The target is a TlpA family protein disulfide reductase from Butyricimonas, possibly a single domain of the full protein. The site is a stretch of largely hydrophobic strands bordered by helices and charged loops, and the binder is a nanobody.

Target sequence: MSLSDLKGKYVYIDVWATWCGPCNAEIPHLKKLEEEFEGRNIYFVSISCDDSRNAWERFVQVKQLGGIQLHMGGDKSFMEAIRCKGIPRFMLIDQDGKFLNANMPRPSDGKTLEILNALPGL

Starting nanobody: EVQLVESGGGLVQPGGSLTLSCAASGFTVSSFIMAWYRQAPGKKRELVAAIIGGVLALYMDSVKGRFTISRDNAKNSVYLQMNSLRAEDTAVYYCARFSVGPSVPPSWGQGTLVTVSS

A model of the two together, with the target as the first chain:
């Protein structure tokens, strides 16, 4: 067990829904980020706020979405905890499990790659 | 070797409580996204709760307010406190550790059976 195994991982979070046009537009850019950081100390987590679990599951399967795909349903406590007033929403959690940036730029924004490349231990 | 060992399942009456435990070895639970899933007979395995970093917990709608996911880093364990149990909560419950690669499946435990019945 190395010292790096004792630290957590960064988490890039995408809060989205299948019916959200601007969210869908980010999918190819998110896939590119996932490929760029493959094998590195970072999770990519997509959390769907779709009401329909079936619509979400079908969309994930048909579009071959990567990363960790989770579905919250109507869990208001999660949306309140992150103070999310709209989607898409992107966030970054640091290796200590704390919010580094609760309003990350979208995957399509060049600043996203700049921020991720500058993170220590990544 | 990564191992996840669930315990704490059993038979309980509706309205009762159980605490599920997931003892982890071969890795540090605080370093990974950890989750509980469940699978009822004839149904797909579904997410129950997840701890995402140190700041976020996510719950499926039907368990929200009744179940609490937590972890104890000193014991390298993850817990699911289940209160106000209903017959629909009957399932095999699995502890999961998510991998960082997009194509790498989670690591799963063997599961622990929870039966909610009169």
């Amino acid at each position: 067990m190395s010292l790096s195994d004792l630290k957590g991982k960064y988490v890039y979070i995408d809060v989205w829904a299948t019916w959200c046009g601007p969210c869908n537009a980010e999918i190819p850019h998110l896939k590119k980020l996932e490929e760029e950081f493959e094998g590195r100390n970072i999770y990519f987590v997509s959390i769907s706020c779709d009401d329909s679990r079936n619509a979400w599951e079908r969309f994930v399967q048909v579009k071959q979405l990567g990363g960790i795909q989770l579905h919250m349903g109507g869990d208001k406590s999660f949306m309140e905890a992150i103070r999310c007033k709209g989607i898409p929403r992107f966030m970054l959690i640091d290796q200590d499990g704390k919010f580094l940036n609760a309003n990350m730029p979208r995957p399509s924004d060049g600043k996203t790659l700049e921020i991720l490349n500058a993170l220590p231990g990544l | 070797e990564v191992q996840l060992v669930e315990s704490g399942g059993g038979l309980v009456q509706p309205g009762g409580s159980l605490t599920l435990s997931c003892a982890a070895s071969g890795f540090t639970v605080s370093s990974f996204i950890m989750a509980w899933y469940r699978q009822a007979p004839g149904k797909k395995r579904e997410l129950v709760a997840a701890i995402i970093g140190g700041v976020l917990a996510l719950y499926m709608d039907s368990v929200k307010g009744r179940f609490t996911i937590s972890r104890d880093n000193a014991k390298n364990s993850v817990y699911l406190q289940m209160n106000s149990l209903r017959a629909e909560d009957t399932a095999v419950y699995y502890c999961a550790r998510f991998s960082v690669g997009p194509s790498v499946p989670p690591s799963w435990g063997q599961g622990t059976l929870v039966t909610v019945s009169s």

Numbering runs sequentially along each chain and follows no antibody scheme. All structures and outcomes here come from computed models of the complex, and none has been measured.

At the start, CDR1 and CDR3 meet around target K9 and Y43. CDR2 covers a hydrophobic patch that includes target L70, M72, F78, I93 and F99, while framework residues D61 and K64 reach the target loop from G73 to D75. Each mutant is built on the working design, the best so far, and compared with it.

The swap V100->P in CDR3 is predicted to improve binding. Proline rests against target K9 and Y43 just as valine does, and binder V55 picks up a contact with target G97. The ring may stiffen the loop, but the contacts offer little explanation. P100 enters the working design.

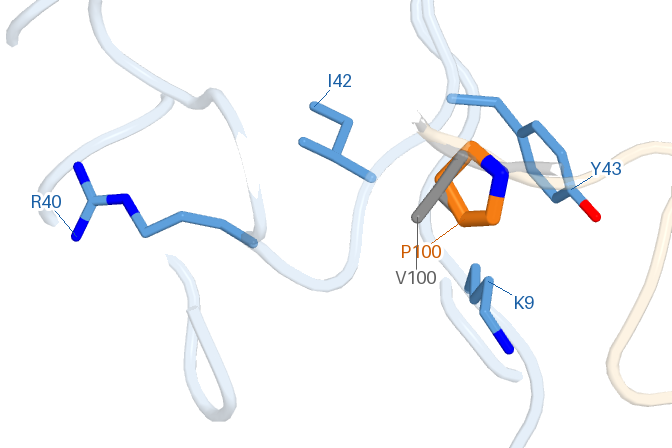
V100->P, with the old side chain in gray, the new one in orange, and target K9, R40, I42 and Y43 in blue. Here and below, any dashes link polar atoms that lie close in one sampled model; a bond that most other predictions lack is treated as absent in the text.

With L58->N in CDR2, the mutant underperforms in silico. Leucine nestles among target I47, L70, M72 and F78, whereas asparagine keeps only L70 and adds a hydrogen bond to the backbone of target H71. Binder V55 also loses target G97 and F99. One polar bond probably cannot repay the lost hydrophobic packing, and L58 stays.

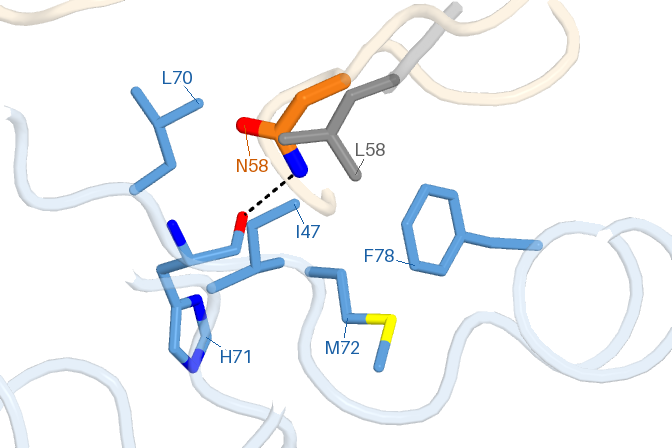
L58->N among target I47, L70, H71, M72 and F78.

Pairing F32->Y in CDR1 with V55->G in CDR2 makes the nanobody far less likely to bind, by the model. In the working design, F32 lies against target K9, and V55 against target G97 and F99. The mutant cannot be placed reliably, so its contacts are unknown. Glycine could cost packing and loosen CDR2, but the two swaps are not tested apart. Neither is kept.

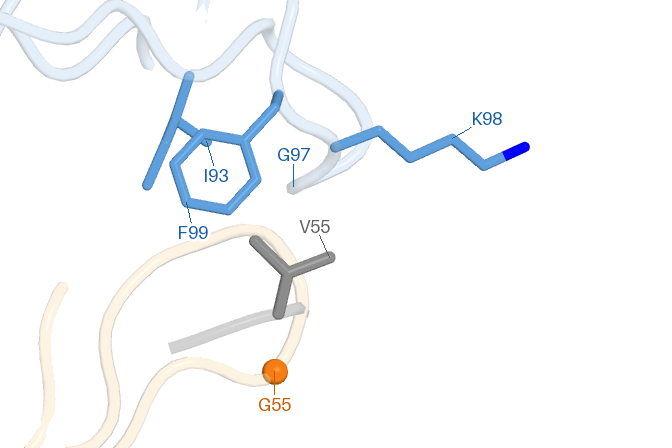
V55->G laid onto the working design's pose, beside target I93, G97, K98 and F99.

The CDR3 mutant carrying S99->E and P102->R outperforms the working design in silico. Binder position 99 only grazes target Y43 and I68, before and after. At 102, proline hardly reaches target E38 and G67, while arginine lies along E34, E35 and E38, forms salt bridges with the first two, and hydrogen bonds to E38 through its backbone. Elsewhere, binder F98 takes over from L47 against target L70, binder D61 gains target G73, and binder V55 loses target G97. A long cation suits this acidic patch and plausibly contributes, though its share is not isolated. Both swaps are carried forward.

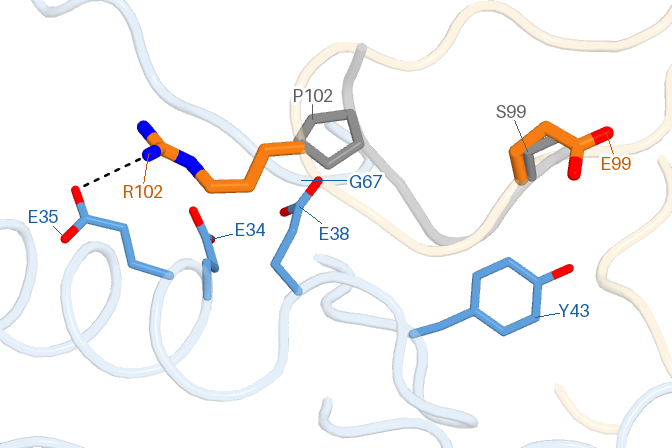
P102->R and S99->E with target E34, E35, E38, Y43 and G67.

Together, G26->L in CDR1 and L58->K in CDR2 are predicted to impair binding severely. G26 only brushes target M1, and leucine there finds no stable partner. Binder K58 keeps target M72, bonds to the H71 backbone and forms a salt bridge with D75, but gives up I47, L70 and F78. Binder D61 also loses its packing against target G73. As with asparagine, polar bonds seem a poor trade for filling this hydrophobic patch, although L26 may add to the cost. Both swaps are dropped.

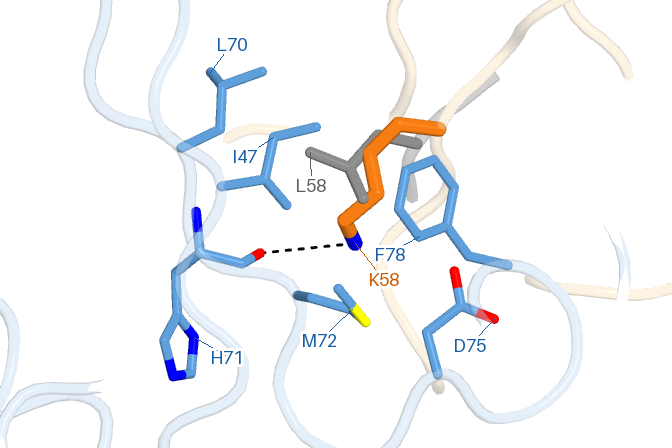
L58->K with target I47, L70, H71, M72, D75 and F78.

Combining I33->M in CDR1 with E99->F in CDR3 gives a mutant that underperforms badly in silico. Binder I33 sits against target V11 and Y43 and bonds to Y43 through its backbone, while E99 is at the edge of contact. No dependable complex emerges for the mutant, so a poor methionine fit or crowding by the new ring remains conjecture. The working design stands.

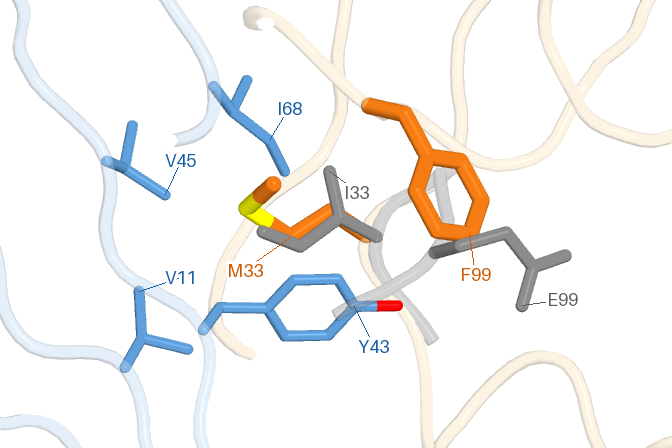
I33->M and E99->F laid onto the working design's pose, near target V11, Y43, V45 and I68.

By the model, F32->V in CDR1 with R102->Y in CDR3 leaves the nanobody much less likely to bind. Valine scarcely reaches target K9, where phenylalanine packs, and binder S31 loses its bond to the backbone of target K7. Tyrosine keeps contact with target E34 and the backbone bond to E38, but makes neither salt bridge. Losses in two loops at once may explain the size of the drop, and neither swap is retained.

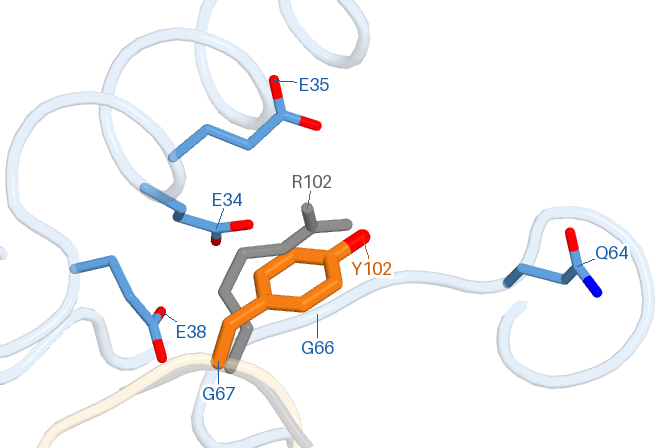
R102->Y beside target E34, E35, E38, Q64, G66 and G67.

The swaps G53->N in CDR2 and R102->H in CDR3 are predicted to impair binding. Asparagine packs against target I93 and G97, which glycine only skims. Histidine, shorter than arginine and mostly neutral, retains just the backbone bond to target E38, and binder K64 loses a hydrogen bond to target S77. The added packing apparently fails to offset these losses, so G53 and R102 remain.

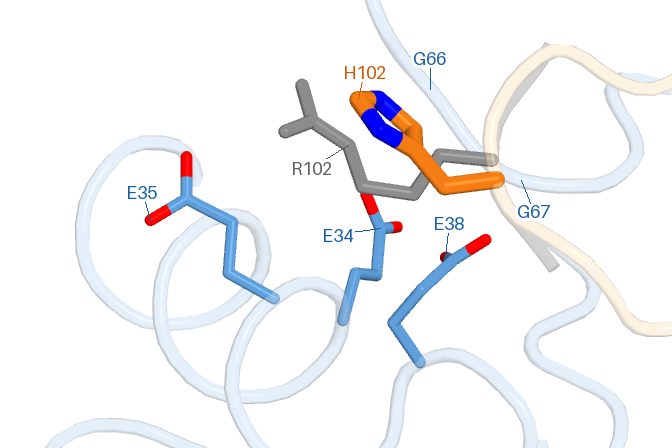
R102->H near target E34, E35, E38, G66 and G67.

A mutant with V55->N in CDR2 and R102->P in CDR3 performs about the same as the working design in silico. Asparagine gives up valine's contact with target F99, proline forfeits the salt bridges to target E34 and E35, and the only gain is binder I52 against target I13. The contacts do not explain the tie, which cautions against treating those salt bridges as essential. The working design keeps V55 and R102.

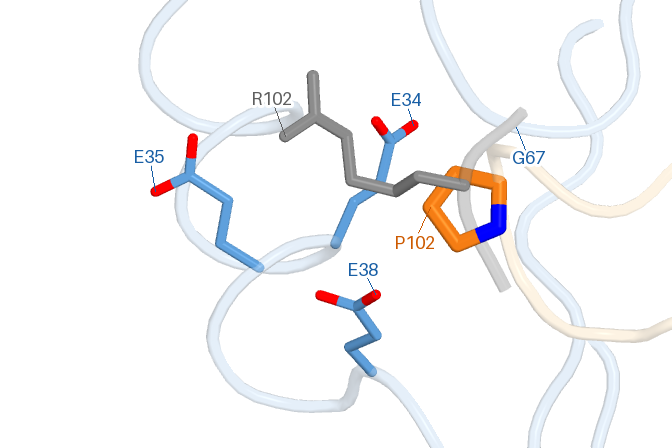
R102->P alongside target E34, E35, E38 and G67.

Making F32->Y in CDR1 and F98->L in CDR3 leaves predicted binding essentially unchanged. Tyrosine lies on target K9 as phenylalanine does. Leucine preserves the backbone bond to target Y43 and the packing on I68, and although it loses target L70, binder L47 takes up that contact. Tyrosine's tolerance here suggests that V55->G was the costlier half of the earlier pair. Neither swap is adopted.

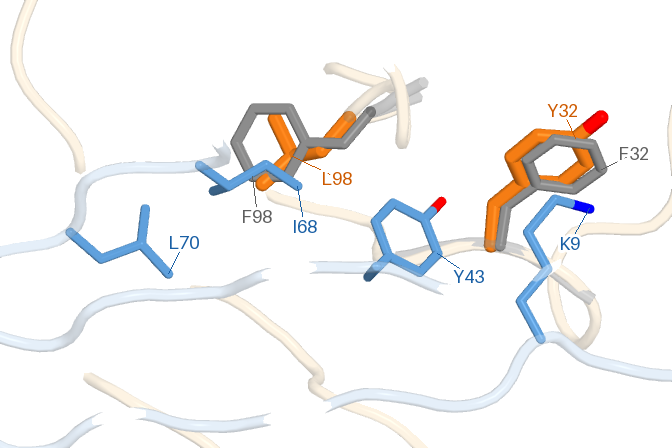
F98->L and F32->Y with target K9, Y43, I68 and L70.

When F32->L accompanies F98->L, the mutant underperforms by a wide margin in silico. Binder L98 and L47 behave as in the preceding mutant, and L32 touches target K9 and Y43. However, binder S31 loses its bond to target K7, and binder R102 its packing on target E34 and E35. The two mutants differ only at position 32, so leucine in place of tyrosine accounts for the gap. A flat aromatic ring may seat CDR1 against the lysine better than a branched chain does. Both phenylalanines stay.

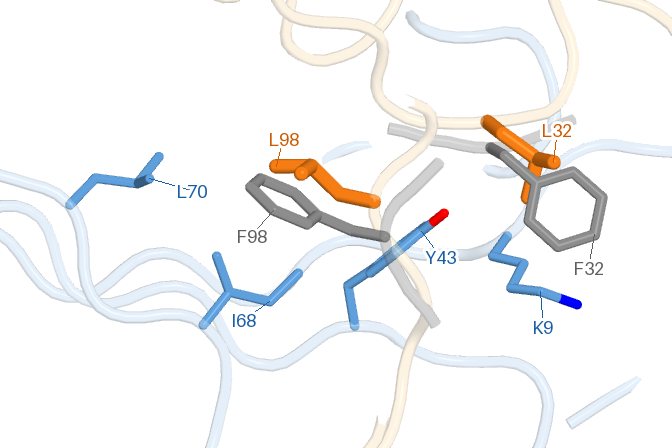
F98->L and F32->L with target K9, Y43, I68 and L70.

With I33->L in CDR1 and F98->E in CDR3, the nanobody is less likely to bind, by the model. Both backbone bonds to target Y43 survive, but leucine loses target V11 and glutamate loses target L70, which binder L47 again picks up. Binder R102 also stops packing on target E38. A charge beside hydrophobic target I68 may be costly, as may the altered branching at 33. The pair is set aside.

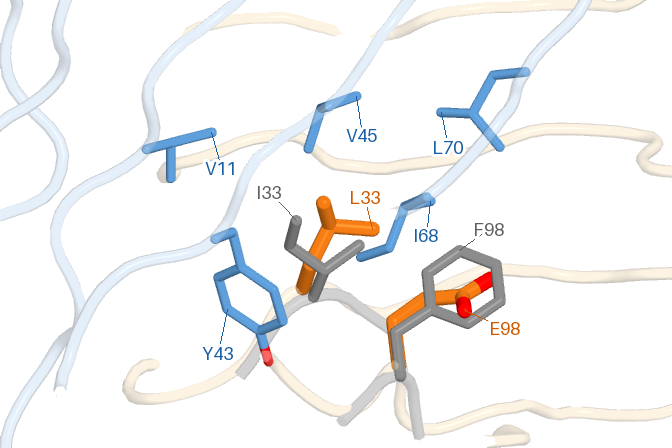
I33->L and F98->E among target V11, Y43, V45, I68 and L70.

Swapping I33->T in CDR1 and E99->K in CDR3 is predicted to impair binding sharply. The mutant's placement is too uncertain to read contacts from. Threonine offers less hydrophobic surface for target V11 and Y43, and lysine reverses a charge near target Y43 and I68. Every mutant that replaces I33 has fallen behind so far, though each carries a second swap. I33 and E99 are retained.

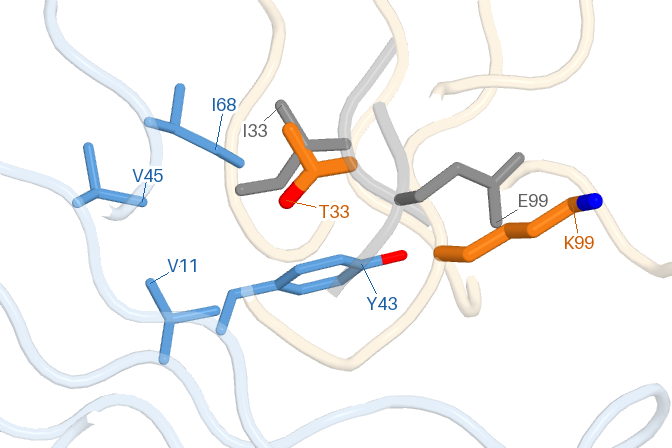
I33->T and E99->K laid onto the working design's pose, near target V11, Y43, V45 and I68.

The reversion P100->V in CDR3 comes out level with the working design in silico. Either residue rests on target K9 and Y43. Proline's earlier advantage does not reappear with E99 and R102 present, so it may depend on the surrounding loop. P100 stays in place.

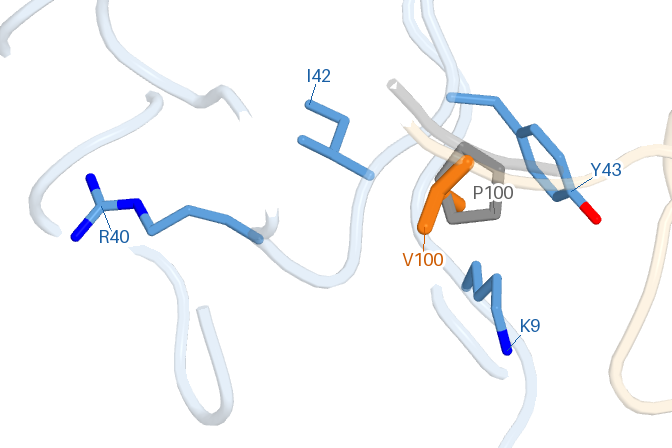
P100->V beside target K9, R40, I42 and Y43.

Introducing S31->A in CDR1 and A57->I in CDR2 makes the nanobody more likely to bind, by the model. Alanine trades serine's hydrogen bond to the target K7 backbone for packing on K7, and keeps its own backbone bond to target K9. Binder position 57 only brushes target F78 either way. Target D5 gains packing from binder F27, a backbone-to-backbone bond with T28 and a salt bridge with R97, while binder I33 and R102 lose packing on target V11 and E38, respectively. CDR1 may be settling closer to D5, but neither swap can be credited alone. Both join the working design.

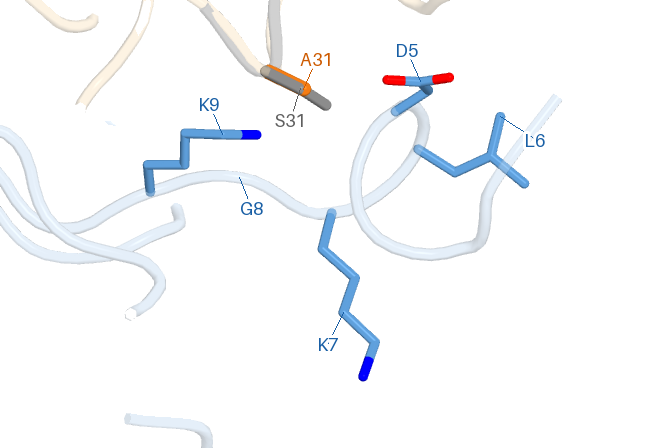
S31->A next to target D5, L6, K7, G8 and K9.

The CDR1 mutant with F27->W and F32->W underperforms in silico. Both phenylalanines touch target D5 and neither tryptophan does, although W32 keeps target K9. The bonds from binder T28 and R97 to target D5 disappear, as does that from binder A31 to target K9, while binder I33 regains target V11. The larger rings probably disturb the close fit of CDR1, and they are not kept.

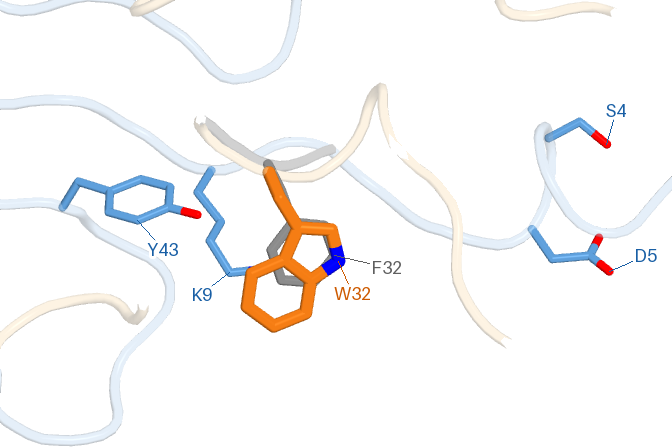
F32->W with target S4, D5, K9 and Y43.

Changing G26->R and F32->E, both in CDR1, is predicted to impair binding greatly. Arginine makes no lasting contact where glycine skims target M1 and D5. Glutamate forms a salt bridge with target K9 and a hydrogen bond with Y43, and the backbone of binder R45 gains a bond to target R53. Yet binder positions 27, 28 and 32 all lose target D5, and A31 loses its bond to target K9. The new polar contacts appear not to replace the fit around the ring, though R26 may share the blame. Neither swap is taken up.

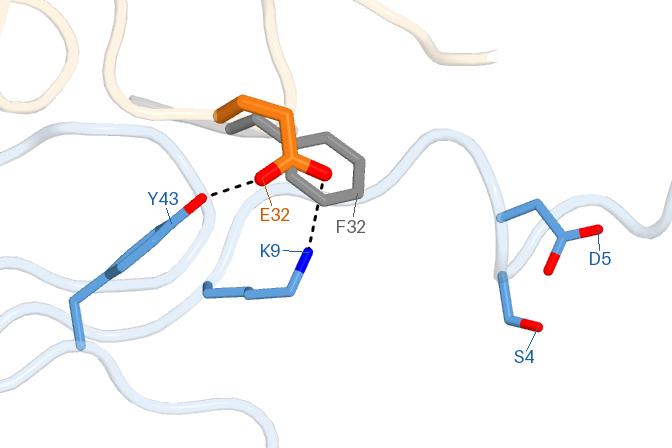
F32->E with target S4, D5, K9 and Y43.

The best design overall carries S31->A, A57->I, S99->E, V100->P and P102->R. It far outperforms the starting nanobody in silico, and its interface is predicted with confidence.

Final nanobody: EVQLVESGGGLVQPGGSLTLSCAASGFTVSAFIMAWYRQAPGKKRELVAAIIGGVLILYMDSVKGRFTISRDNAKNSVYLQMNSLRAEDTAVYYCARFEPGRSVPPSWGQGTLVTVSS

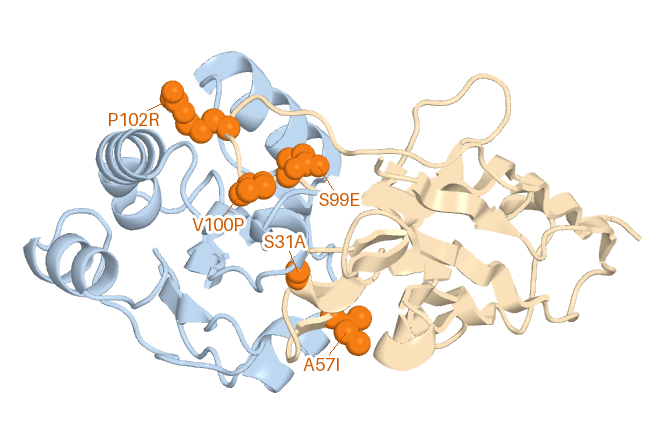
The final complex, with the target in pale blue, the binder in pale orange, and side chains that differ from the start as orange spheres.

The predictions favor a binder whose CDR1 fits closely against target D5, K7, K9 and Y43, using F27, the T28 backbone, A31, I33 and a single aromatic ring at 32, helped by R97 from CDR3. Phenylalanine or tyrosine serves at 32, while mutants with valine, leucine, tryptophan or glutamate there all fall behind. In CDR2 they favor hydrophobic side chains, most clearly L58 against target I47, L70, M72 and F78, with binder V55 and L56 covering target I93 and F99. Framework D61 and K64 hold the loop around target D75.

In CDR3, the favored pattern is phenylalanine or leucine at 98, proline or valine at 100, and arginine at 102 facing target E34, E35 and E38, although proline there ties when paired with N55. The predictions argue against polar or charged residues at binder position 58 and, less certainly because the swaps come in pairs, against replacing I33 or using glycine at 55, glutamate at 98, tyrosine or histidine at 102, or larger residues at 26 and 27. At this site, a new hydrogen bond or salt bridge is not expected to make up for lost hydrophobic or aromatic packing.